The starting design is an antibody Fv that sits against the β-strands of a bacterial GWxTD domain-containing protein, its target. Every structure and binding verdict here comes from computational prediction, and none is measured.

Target sequence: MISLLRYFERQDWVEKLRHAPPEQRPAVWREFYTATDPTPATPENEALEAYFRRIQIANQRFREAGDPGWLTDRGEVYVTLGDADDVFDFNTDASRAGVRGIRWTYNSLRLTLFFQDQNGFGRYRLTPLSRAEFQRAAAQVRRRQ

Starting design: VH: QVQLQESGPGLVKPSETLSLTCTVSGFSVSDYSWHWVRQAPGKGLEWLGVIFKKGKPFYNTPFTSRLTISVDTSKNQFSLKLSSVTAADTAVYYCARKYDDALDHWGQGTLVTVSS VL: EIVLTQSPDFQSVTPKEKVTITCRASQSIGGFLHWYQQKPDQSPKLLIKHASTLVSGIPSRFSGSGSGTDFTLTINSLEAEDAATYYCQQSVGGPLTFGQGTKLEIK

Backbone model:
Amino acid sequence: MISLLRYFERQDWVEKLRHAPPEQRPAVWREFYTATDPTPATPENEALEAYFRRIQIANQRFREAGDPGWLTDRGEVYVTLGDADDVFDFNTDASRAGVRGIRWTYNSLRLTLFFQDQNGFGRYRLTPLSRAEFQRAAAQVRRRQ
Amino acid sequence: QVQLQESGPGLVKPSETLSLTCTVSGFSVSDYSWHWVRQAPGKGLEWLGVIFKKGKPFYNTPFTSRLTISVDTSKNQFSLKLSSVTAADTAVYYCARKYDDALDHWGQGTLVTVSS
Amino acid sequence: EIVLTQSPDFQSVTPKEKVTITCRASQSIGGFLHWYQQKPDQSPKLLIKHASTLVSGIPSRFSGSGSGTDFTLTINSLEAEDAATYYCQQSVGGPLTFGQGTKLEIK
């Protein structure tokens, strides 16, 4: 359960849950649920519900051989940032030994991310530059929340 | 056969709102992203903005406060509104479809003149 | 914003000659560059997509090359009907951007 919160925006609270003794976890969970709830007037925590909905969608859409979808690079980006505005499939070098690629664009973030299937097995990885850009953008999105 | 046709007033007074419609035939407006591009007389092409398949717009930075792009799926049209126009907004306005990452179909363009 | 700089701005050319137009991007855009032709009083027409892929129906005298920051459009044997302004355009950055244009005229 706590491992599924890997990408959740409030990692300070997730860490508190992770370190809580077993007998204190129900109380720490209630505190976490209340503290991260954007709509305290309702009993549901809509931020957590939306997060787990993205986890489920990632598992449906971005599964790769050997990995559940939320653990793939596309899954990580999707759960963190949501749907891309534009998705484009391409070959990285059509004139030579082409590598399949996917480009995701987030216009409001001025962010363009490239995934590559370097081995041809359908395992799309962020390029090193895109990984760094994603991590900077993810930190900025979390600070705004 | 995909065809795009811009329509709207050719003359707009300063400080008013420029309003254009692009009518799409041959494809559903909901299946692609749709773009507006303008060209001032004797000048180059300037990208204004896009409306994506799911109805989310994105505007070029100089236009974020003045530009609205919207879609009407029942009429198979998308539209541009540019508020508070000046003489600098005089241009030929084009609508275009993005397919395979390129702007592969363009309307004929319509000249809009901003003048008293 | 990704700036595209074309060269030359203008060229007067004799029919049957080879014409080369360059486009330079302010940062790497991979192969995500497209070329358009605009004849006087007409809308732009897509010629080449993805740096080098000729669009169906475009004459084979047109070709494109390049990747990263430096791109070239080539017309191998200029025809009179090729008198036009040519634009490059990138599709990587959030705002799409065009080069400033290269106008070709026939001598």
């Amino acid at each position: 359960m706590i491992s599924l919160l890997r990408y959740f925006e409030r990692q300070d609270w997730v860490e508190k849950l992770r370190h809580a003794p077993p007998e204190q976890r129900p109380a720490v969970w209630r505190e976490f649920y209340t503290a991260t709830d954007p709509t305290p007037a309702t009993p549901e925590n809509e931020a957590l519900e939306a997060y787990f909905r993205r986890i489920q969608i990632a598992n449906q859409r971005f599964r790769e051989a050997g990995d559940p979808g939320w653990l793939t690079d596309r899954g990580e980006v999707y759960v963190t940032l949501g749907d891309a505005d534009d998705v484009f499939d391409f070959n990285t070098d059509a004139s030579r030994a082409g590598v399949r690629g996917i480009r995701w664009t987030y216009n409001s973030l001025r962010l363009t991310l490239f995934f590559q299937d370097q081995n041809g097995f359908g395992r799309y990885r962020l390029t090193p530059l895109s990984r760094a850009e994603f991590q900077r953008a993810a930190a900025q999105v979390r600070r705004r929340q | 056969q995909v065809q795009l046709q811009e329509s709207g007033p050719g003359l707009v007074k300063p400080s008013e709102t420029l309003s254009l419609t692009c009518t799409v035939s041959g494809f559903s407006v909901s299946d692609y992203s749709w773009h507006w591009v303008r060209q001032a007389p004797g000048k180059g092409l300037e990208w204004l903005g896009v409306i994506f398949k799911k109805g989310k717009p994105f505007y070029n930075t100089p236009f974020t406060s003045r530009l609205t792009i919207s879609v009407d799926t029942s009429k198979n049209q998308f539209s541009l509104k540019l508020s508070s126009v000046t003489a600098a907004d005089t241009a030929v306005y084009y609508c275009a479809r993005k397919y395979d990452d390129a702007l592969d179909h363009w309307g004929q363009g319509t000249l809009v003149t901003v003048s008293s | 914003e990704i700036v595209l700089t074309q060269s030359p701005d203008f060229q007067s050319v004799t029919p049957k000659e080879k014409v080369t137009i360059t486009c330079r991007a302010s940062q790497s855009i991979g192969g995500f560059l497209h070329w358009y032709q605009q004849k006087p009083d007409q809308s732009p027409k897509l010629l080449i997509k993805h740096a080098s892929t000729l669009v169906s129906g475009i004459p084979s005298r047109f070709s494109g090359s390049g990747s990263g920051t430096d791109f070239t459009l080539t017309i191998n044997s200029l025809e009179a009907e090729d008198a036009a302004t040519y634009y490059c355009q990138q599709s990587v950055g959030g705002p799409l951007t065009f080069g400033q244009g290269t106008k070709l005229e026939i001598k």

Binder residues carry H: for the heavy chain or L: for the light chain, and target residues have no prefix. Numbering runs sequentially along each chain and follows no antibody scheme.

The heavy chain makes the salt bridges: H:Lys54 with Asp83, H:Lys56 with Asp85, H:Lys98 with Asp86 and H:Asp101 with Arg103. The light chain covers an aromatic patch formed by Phe88, Phe90 and Phe114, and its CDR-L3 loop makes backbone hydrogen bonds with Arg103 and Thr112. Each step applies a swap or a pair of swaps to the incumbent, the best design so far, and is judged against it.

Problem: In CDR-L1, L:Phe32 nestles among Phe88, Phe90, Arg103 and Phe114. How is the predicted thermodynamic favourability of binding affected by tyrosine in place of L:Phe32?

Solution: It goes down sharply, and no reliable bound arrangement emerges. Tyrosine adds only a hydroxyl, which suggests that this largely nonpolar niche lacks either room or a hydrogen-bond partner for it. The starting design remains the incumbent.

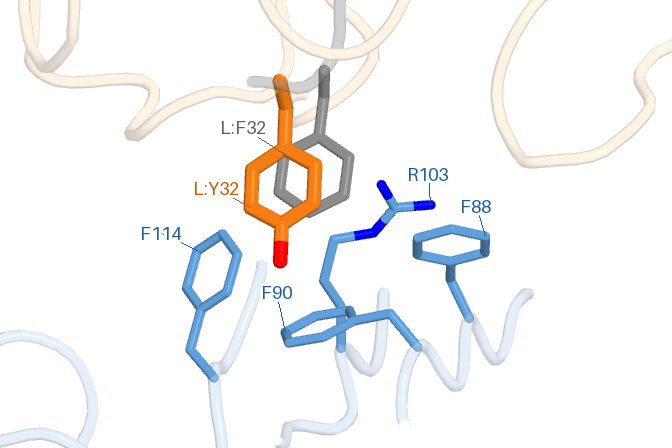
Tyrosine (orange) in place of L:Phe32 (gray), with the target's Phe88, Phe90, Arg103 and Phe114 in blue. Only one of the repeated predictions is pictured each time, with dashes for its possible hydrogen bonds; the description keeps to bonds found in a majority of the models.

Problem: L:Gly94, in CDR-L3, only grazes Asn107, which lies in a helix. Does serine in place of L:Gly94 make this a better binder in the prediction?

Solution: Yes, a far better one. The serine rests against Asn107 and hydrogen-bonds to it. A small hydroxyl side chain probably suits this amide, giving it a polar partner with little added bulk. The swap is carried forward.

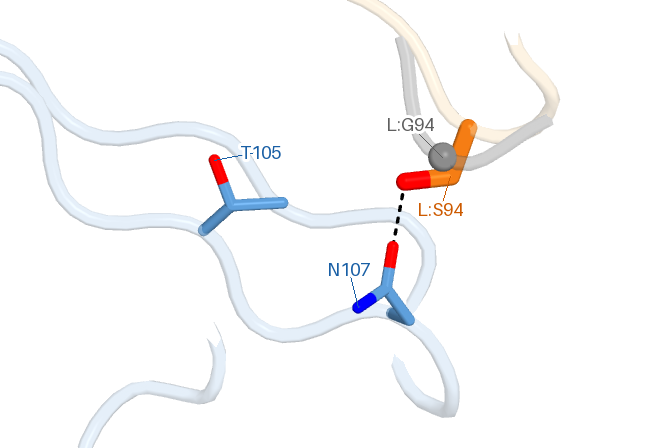
Serine in place of L:Gly94, with the target's Thr105 and Asn107.

Problem: L:Gly31, in CDR-L1, has no lasting contact with the target. Would phenylalanine in place of L:Gly31 strengthen the binder's modelled grip?

Solution: Yes, it strengthens predicted binding. The new ring lies against Phe90, and the gain likely comes from covering more of the aromatic patch. This variant becomes the incumbent.

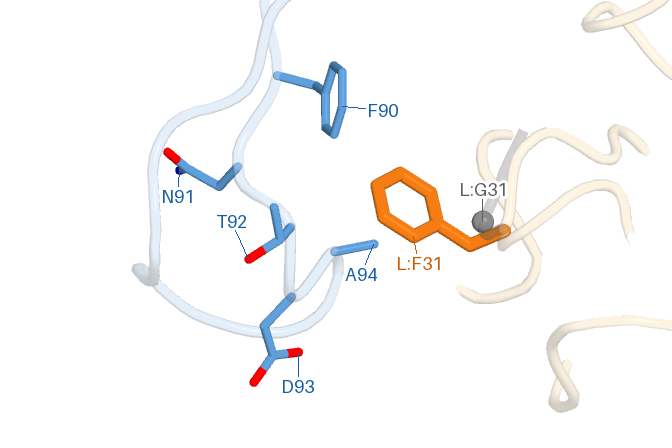
Phenylalanine in place of L:Gly31, with the target stretch from Phe90 to Ala94.

Problem: H:Phe52 in CDR-H2 touches Asp85 and Asn107, while L:His50 in CDR-L2 leans on Phe88. Do lysine in place of H:Phe52 and tyrosine in place of L:His50 bring about stronger predicted binding than the incumbent's?

Solution: No, computed binding weakens greatly, and both swaps are dropped. The Fv cannot be placed with confidence, so no contacts reveal whether the added charge, the larger ring at L:50 or both are responsible.

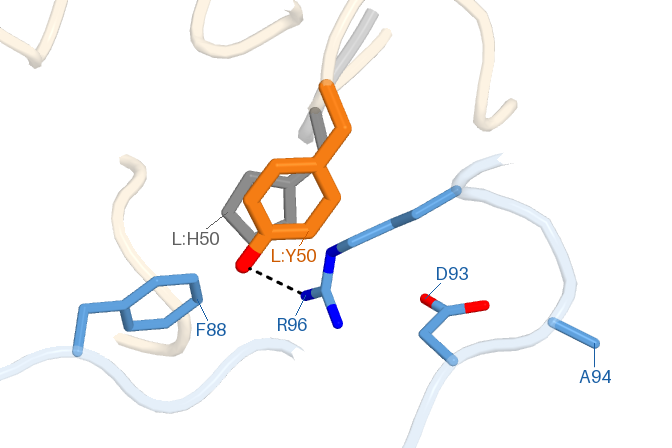
Tyrosine in place of L:His50, with the target's Phe88, Asp93, Ala94 and Arg96.

Problem: H:Phe58, in CDR-H2, lies against Asn107. How does asparagine in place of H:Phe58 affect the computed favourability of binding?

Solution: It falls steeply, leaving no trustworthy model of the complex. Two amides could in principle hydrogen-bond, but the shorter, polar side chain apparently cannot replace the broad surface of the ring. The incumbent stands.

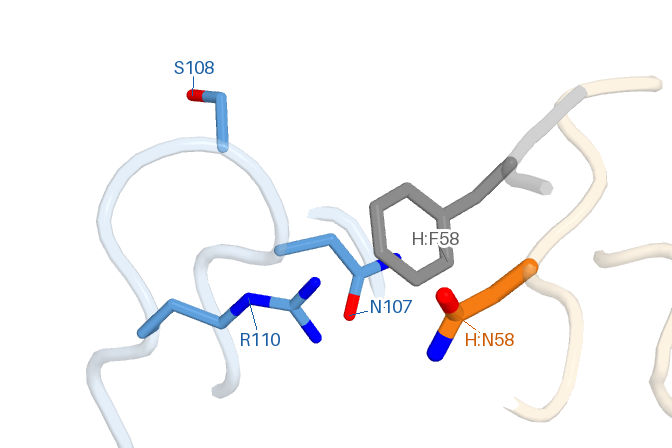
Asparagine in place of H:Phe58, with the target's Asn107, Ser108 and Arg110.

Problem: H:Lys98 in CDR-H3 forms a salt bridge with Asp86 but sits near the like charge of Arg103. L:Thr53 in CDR-L2 makes no consistent contact. Do tyrosine in place of H:Lys98 and isoleucine in place of L:Thr53 make a better predicted binder?

Solution: No, a worse one, so neither is kept. The tyrosine touches Asp86 and hydrogen-bonds to Arg103, while the isoleucine finds no steady partner. A rigid ring may fit this charged spot less well than a flexible, positive side chain, though the effects of the two swaps cannot be separated.

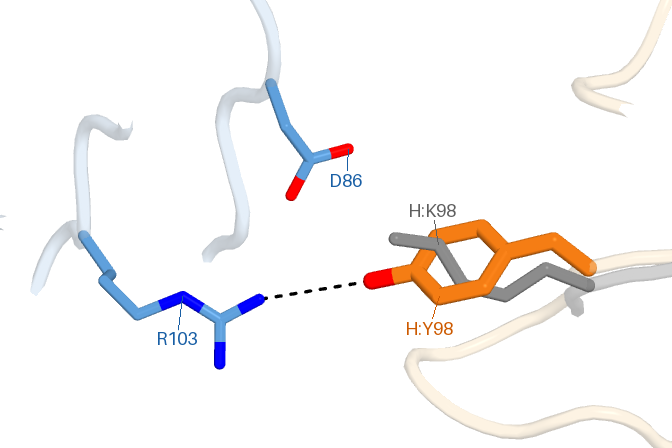
Tyrosine in place of H:Lys98, with the target's Asp86 and Arg103.

Problem: In the incumbent, H:Phe52 meets Asp85 and Asn107, and L:Phe32 meets Phe88, Phe90 and Phe114. Would threonine in place of H:Phe52, with tyrosine in place of L:Phe32, tighten the predicted grip?

Solution: No, the modelled grip is much weaker, with no dependable binding geometry, and the pair is set aside. The tyrosine alone causes a large drop in the first step and could account for this one, so little can be inferred about the threonine.

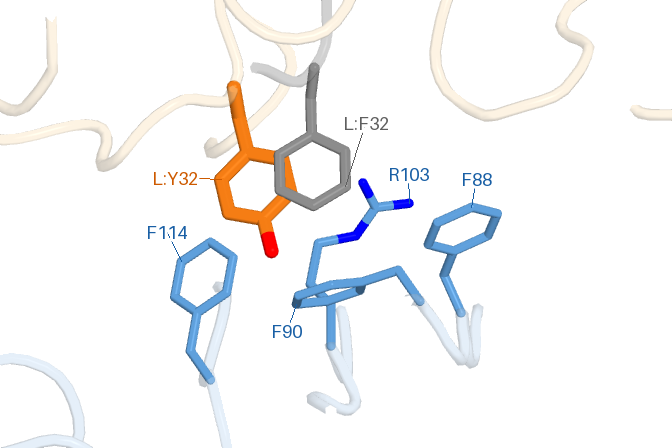
Tyrosine in place of L:Phe32, with the target's Phe88, Phe90, Arg103 and Phe114.

Problem: H:Lys56, in CDR-H2, lies along Asp85 and forms a salt bridge with it. Does tyrosine in place of H:Lys56 bring about stronger computed binding than the incumbent's?

Solution: No, predicted binding weakens severely, and the Fv's position becomes uncertain. A neutral ring cannot balance the carboxylate's charge, so the lost ion pair is a likely cause. The lysine stays.

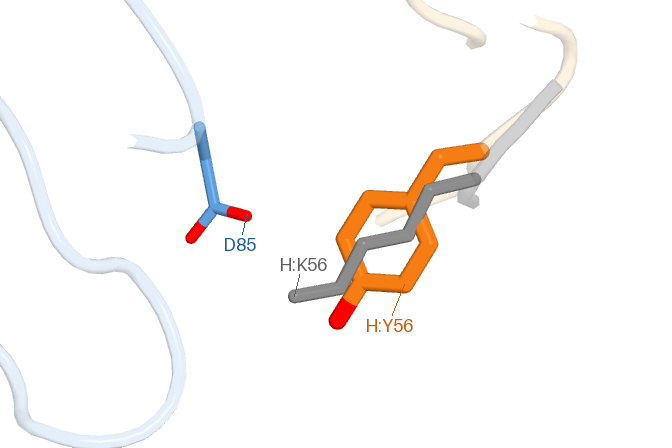
Tyrosine in place of H:Lys56, with the target's Asp85.

Problem: L:Phe31 rests on Phe90. What happens to the predicted favourability of binding with leucine in place of L:Phe31?

Solution: It goes down. Leucine keeps no stable contact with the target, so hydrophobicity alone seems insufficient here, and the reach and flat face of a ring probably matter. Phenylalanine is retained.

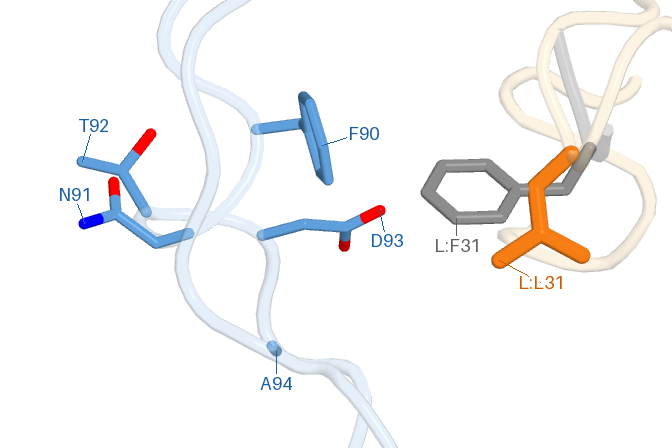
Leucine in place of L:Phe31, with target residues Phe90 through Ala94.

Problem: H:Phe52 sits against Asp85 and Asn107, while L:Gly30 in CDR-L1 has no regular target partner. Do threonine in place of H:Phe52 and methionine in place of L:Gly30 make this a better binder in the model?

Solution: Yes, they do, and both enter the incumbent. The threonine only brushes Asp85, while the methionine settles against Phe90 and Phe114. A flexible, nonpolar chain plausibly suits those rings, but neither swap is tested alone, so the credit belongs to the pair.

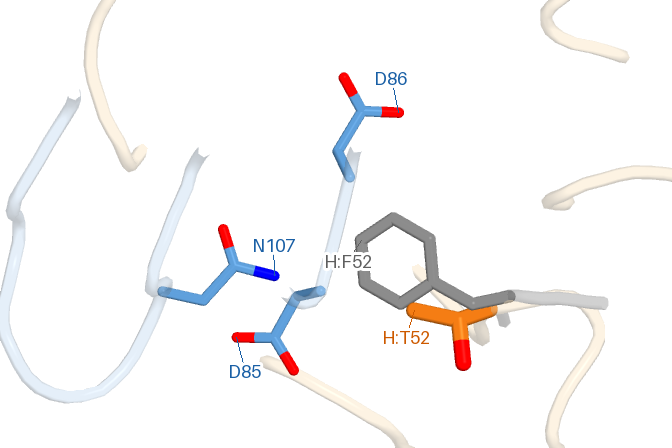
Threonine in place of H:Phe52, with the target's Asp85, Asp86 and Asn107.

Problem: H:Phe58 still leans on Asn107. Would histidine in place of H:Phe58 strengthen the expected hold on the target?

Solution: No, it weakens the predicted hold and is not adopted. Histidine still touches Asn107, but L:Ser94 loses its close packing with that residue. The smaller, more polar ring may give poorer support where the two binder chains meet around Asn107.

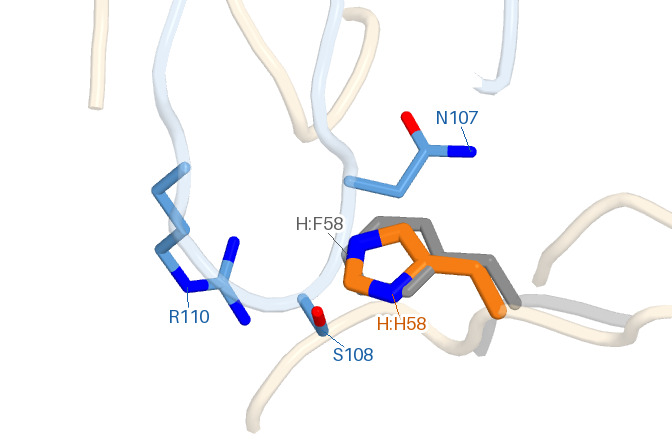
Histidine in place of H:Phe58, with the target's Asn107, Ser108 and Arg110.

Problem: H:Phe58 contacts Asn107, and L:Ser91 in CDR-L3 makes a backbone hydrogen bond to Arg103. Do valine in place of H:Phe58 and asparagine in place of L:Ser91 yield stronger modelled binding than the incumbent's?

Solution: No, predicted binding is far weaker, and the incumbent holds. Valine still reaches Asn107, but the new asparagine scarcely meets Arg103. Also lost are the salt bridge from H:Lys54 to Asp83, the packing of H:Lys56 against Asp85 and the hydrogen bond from L:Ser94 to Asn107. Such scattered losses suggest a shift in how the Fv sits, which either swap could cause.

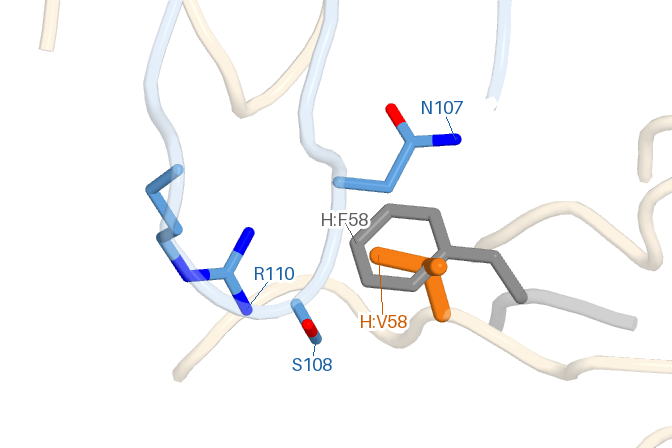
Valine in place of H:Phe58, with the target's Asn107, Ser108 and Arg110.

Problem: H:Lys98 pairs with Asp86, close to the positive Arg103. How is the computed thermodynamic favourability of binding affected by arginine in place of H:Lys98?

Solution: It is essentially unaffected, and the incumbent keeps its lysine. The arginine remains near Arg103 but makes no salt bridge with Asp86, which suggests that this particular bridge contributes little on balance.

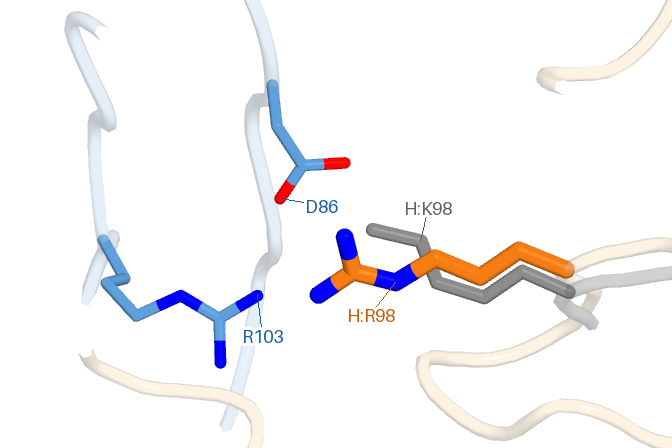
Arginine in place of H:Lys98, with the target's Asp86 and Arg103.

Problem: L:Phe32 is surrounded by Phe88, Phe90, Arg103 and Phe114. Does isoleucine in place of L:Phe32 make a better predicted binder?

Solution: No, a far worse one, with no convincing docked structure, and the swap is discarded. Since tyrosine also fares badly here, the niche seems to need a side chain that is both flat and wholly nonpolar.

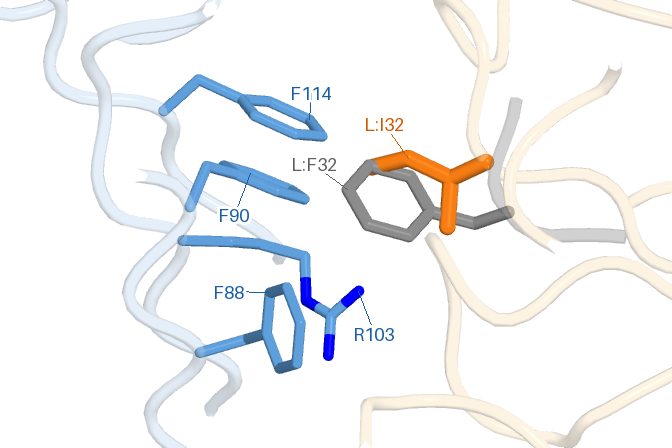
Isoleucine in place of L:Phe32, with the target's Phe88, Phe90, Arg103 and Phe114.

Problem: L:Phe31 now lies along Phe90, Asn91 and Thr92. Would tyrosine in place of L:Phe31 strengthen the computed grip?

Solution: No, predicted binding stays roughly where it is, so the incumbent is unchanged. Tyrosine hydrogen-bonds to the backbone of Asn91 and touches Asn91, Thr92, Asp93 and Ala94. However, it leaves Phe90, and Arg103 loses both its packing with L:Phe32 and its backbone hydrogen bond with L:Ser91. The gains and losses appear to cancel.

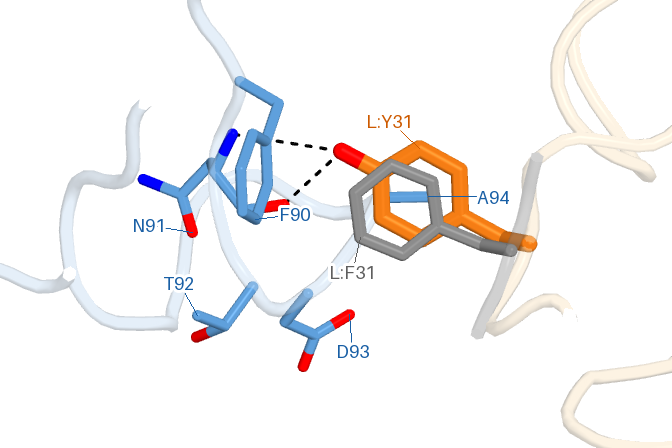
Tyrosine in place of L:Phe31, with the target segment from Phe90 to Ala94.

Problem: H:Phe58 adjoins Asn107, and L:Phe31 spans Phe90, Asn91 and Thr92. Do tyrosine in place of H:Phe58 and methionine in place of L:Phe31 bring about stronger predicted binding than the incumbent's?

Solution: No, modelled binding weakens greatly, and neither swap goes forward. The tyrosine keeps the Asn107 contact and also touches and hydrogen-bonds to Asp85, while the methionine reaches only Phe90. Reduced coverage at L:31, the cost of stripping water from Asp85, or both may outweigh the new bond.

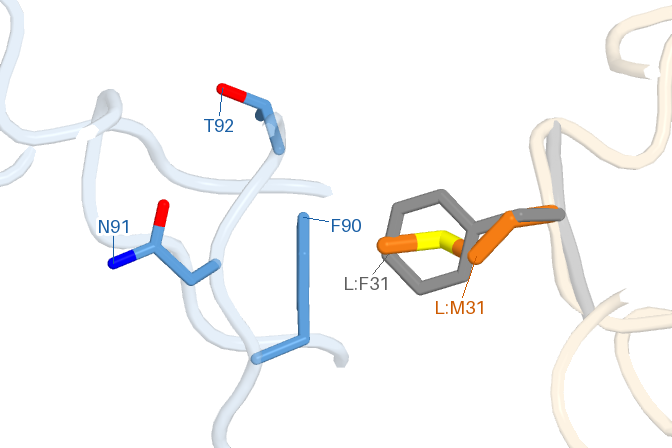
Methionine in place of L:Phe31, with the target's Phe90, Asn91 and Thr92.

Problem: H:Thr52 makes glancing contact with Asp85. H:Asp101 in CDR-H3 touches Phe88 and forms a salt bridge with Arg103, though it lies near the negative Asp86. How do serine in place of H:Thr52 and tyrosine in place of H:Asp101 affect the predicted favourability of binding?

Solution: It drops a long way, and no credible complex is predicted, so both are rejected. Replacing the charged partner of Arg103 with a bulky ring looks more disruptive than trimming a methyl group at H:52, but this step isolates neither change.

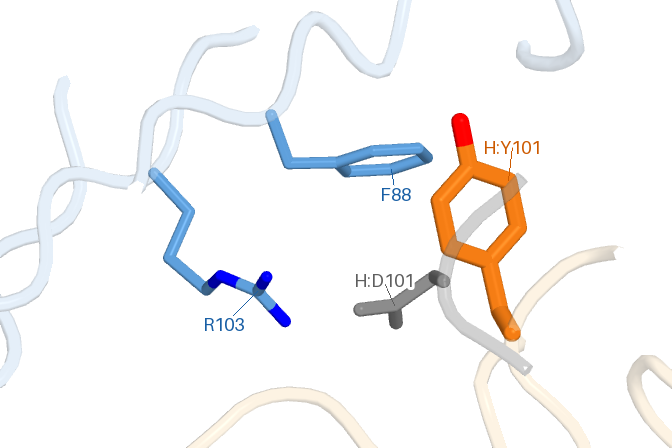
Tyrosine in place of H:Asp101, with the target's Phe88 and Arg103.

The best design overall is the incumbent from the tenth step. It carries serine in place of L:Gly94, phenylalanine in place of L:Gly31, methionine in place of L:Gly30 and threonine in place of H:Phe52. It is predicted to bind far better than the start, and its interface is modelled with confidence.

Final design: VH: QVQLQESGPGLVKPSETLSLTCTVSGFSVSDYSWHWVRQAPGKGLEWLGVITKKGKPFYNTPFTSRLTISVDTSKNQFSLKLSSVTAADTAVYYCARKYDDALDHWGQGTLVTVSS VL: EIVLTQSPDFQSVTPKEKVTITCRASQSIMFFLHWYQQKPDQSPKLLIKHASTLVSGIPSRFSGSGSGTDFTLTINSLEAEDAATYYCQQSVGSPLTFGQGTKLEIK

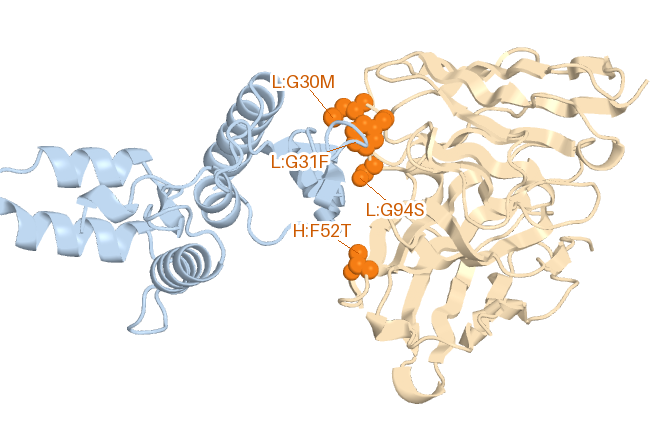
The whole final complex, with the target in pale blue, the binder in pale orange and the side chains that differ from the start as orange spheres.

Against this target, the predictions favour broad nonpolar cover over Phe88, Phe90 and Phe114. That means phenylalanine at L:32 and an aromatic ring at L:31, where phenylalanine and tyrosine do about equally well. Methionine at L:30 extends the cover and is favoured in combination with threonine at H:52. Around Asn107, the preferred partners are a small hydrogen-bonding serine at L:94 and phenylalanine at H:58.

The predictions also favour matching the target's charges, most clearly with lysine at H:56 opposite Asp85, while H:98 accepts lysine or arginine. The best design keeps H:Asp101 against Arg103, H:Lys54 against Asp83 and the CDR-L3 backbone hydrogen bonds to Arg103, Arg110 and Thr112, although their separate contributions are untested.

The computed results argue against tyrosine or isoleucine at L:32, glycine or leucine at L:31, smaller polar side chains at H:58 and a neutral ring at H:56. They also advise against judging a swap by a new hydrogen bond alone, since the fit around that bond can suffer even as it forms.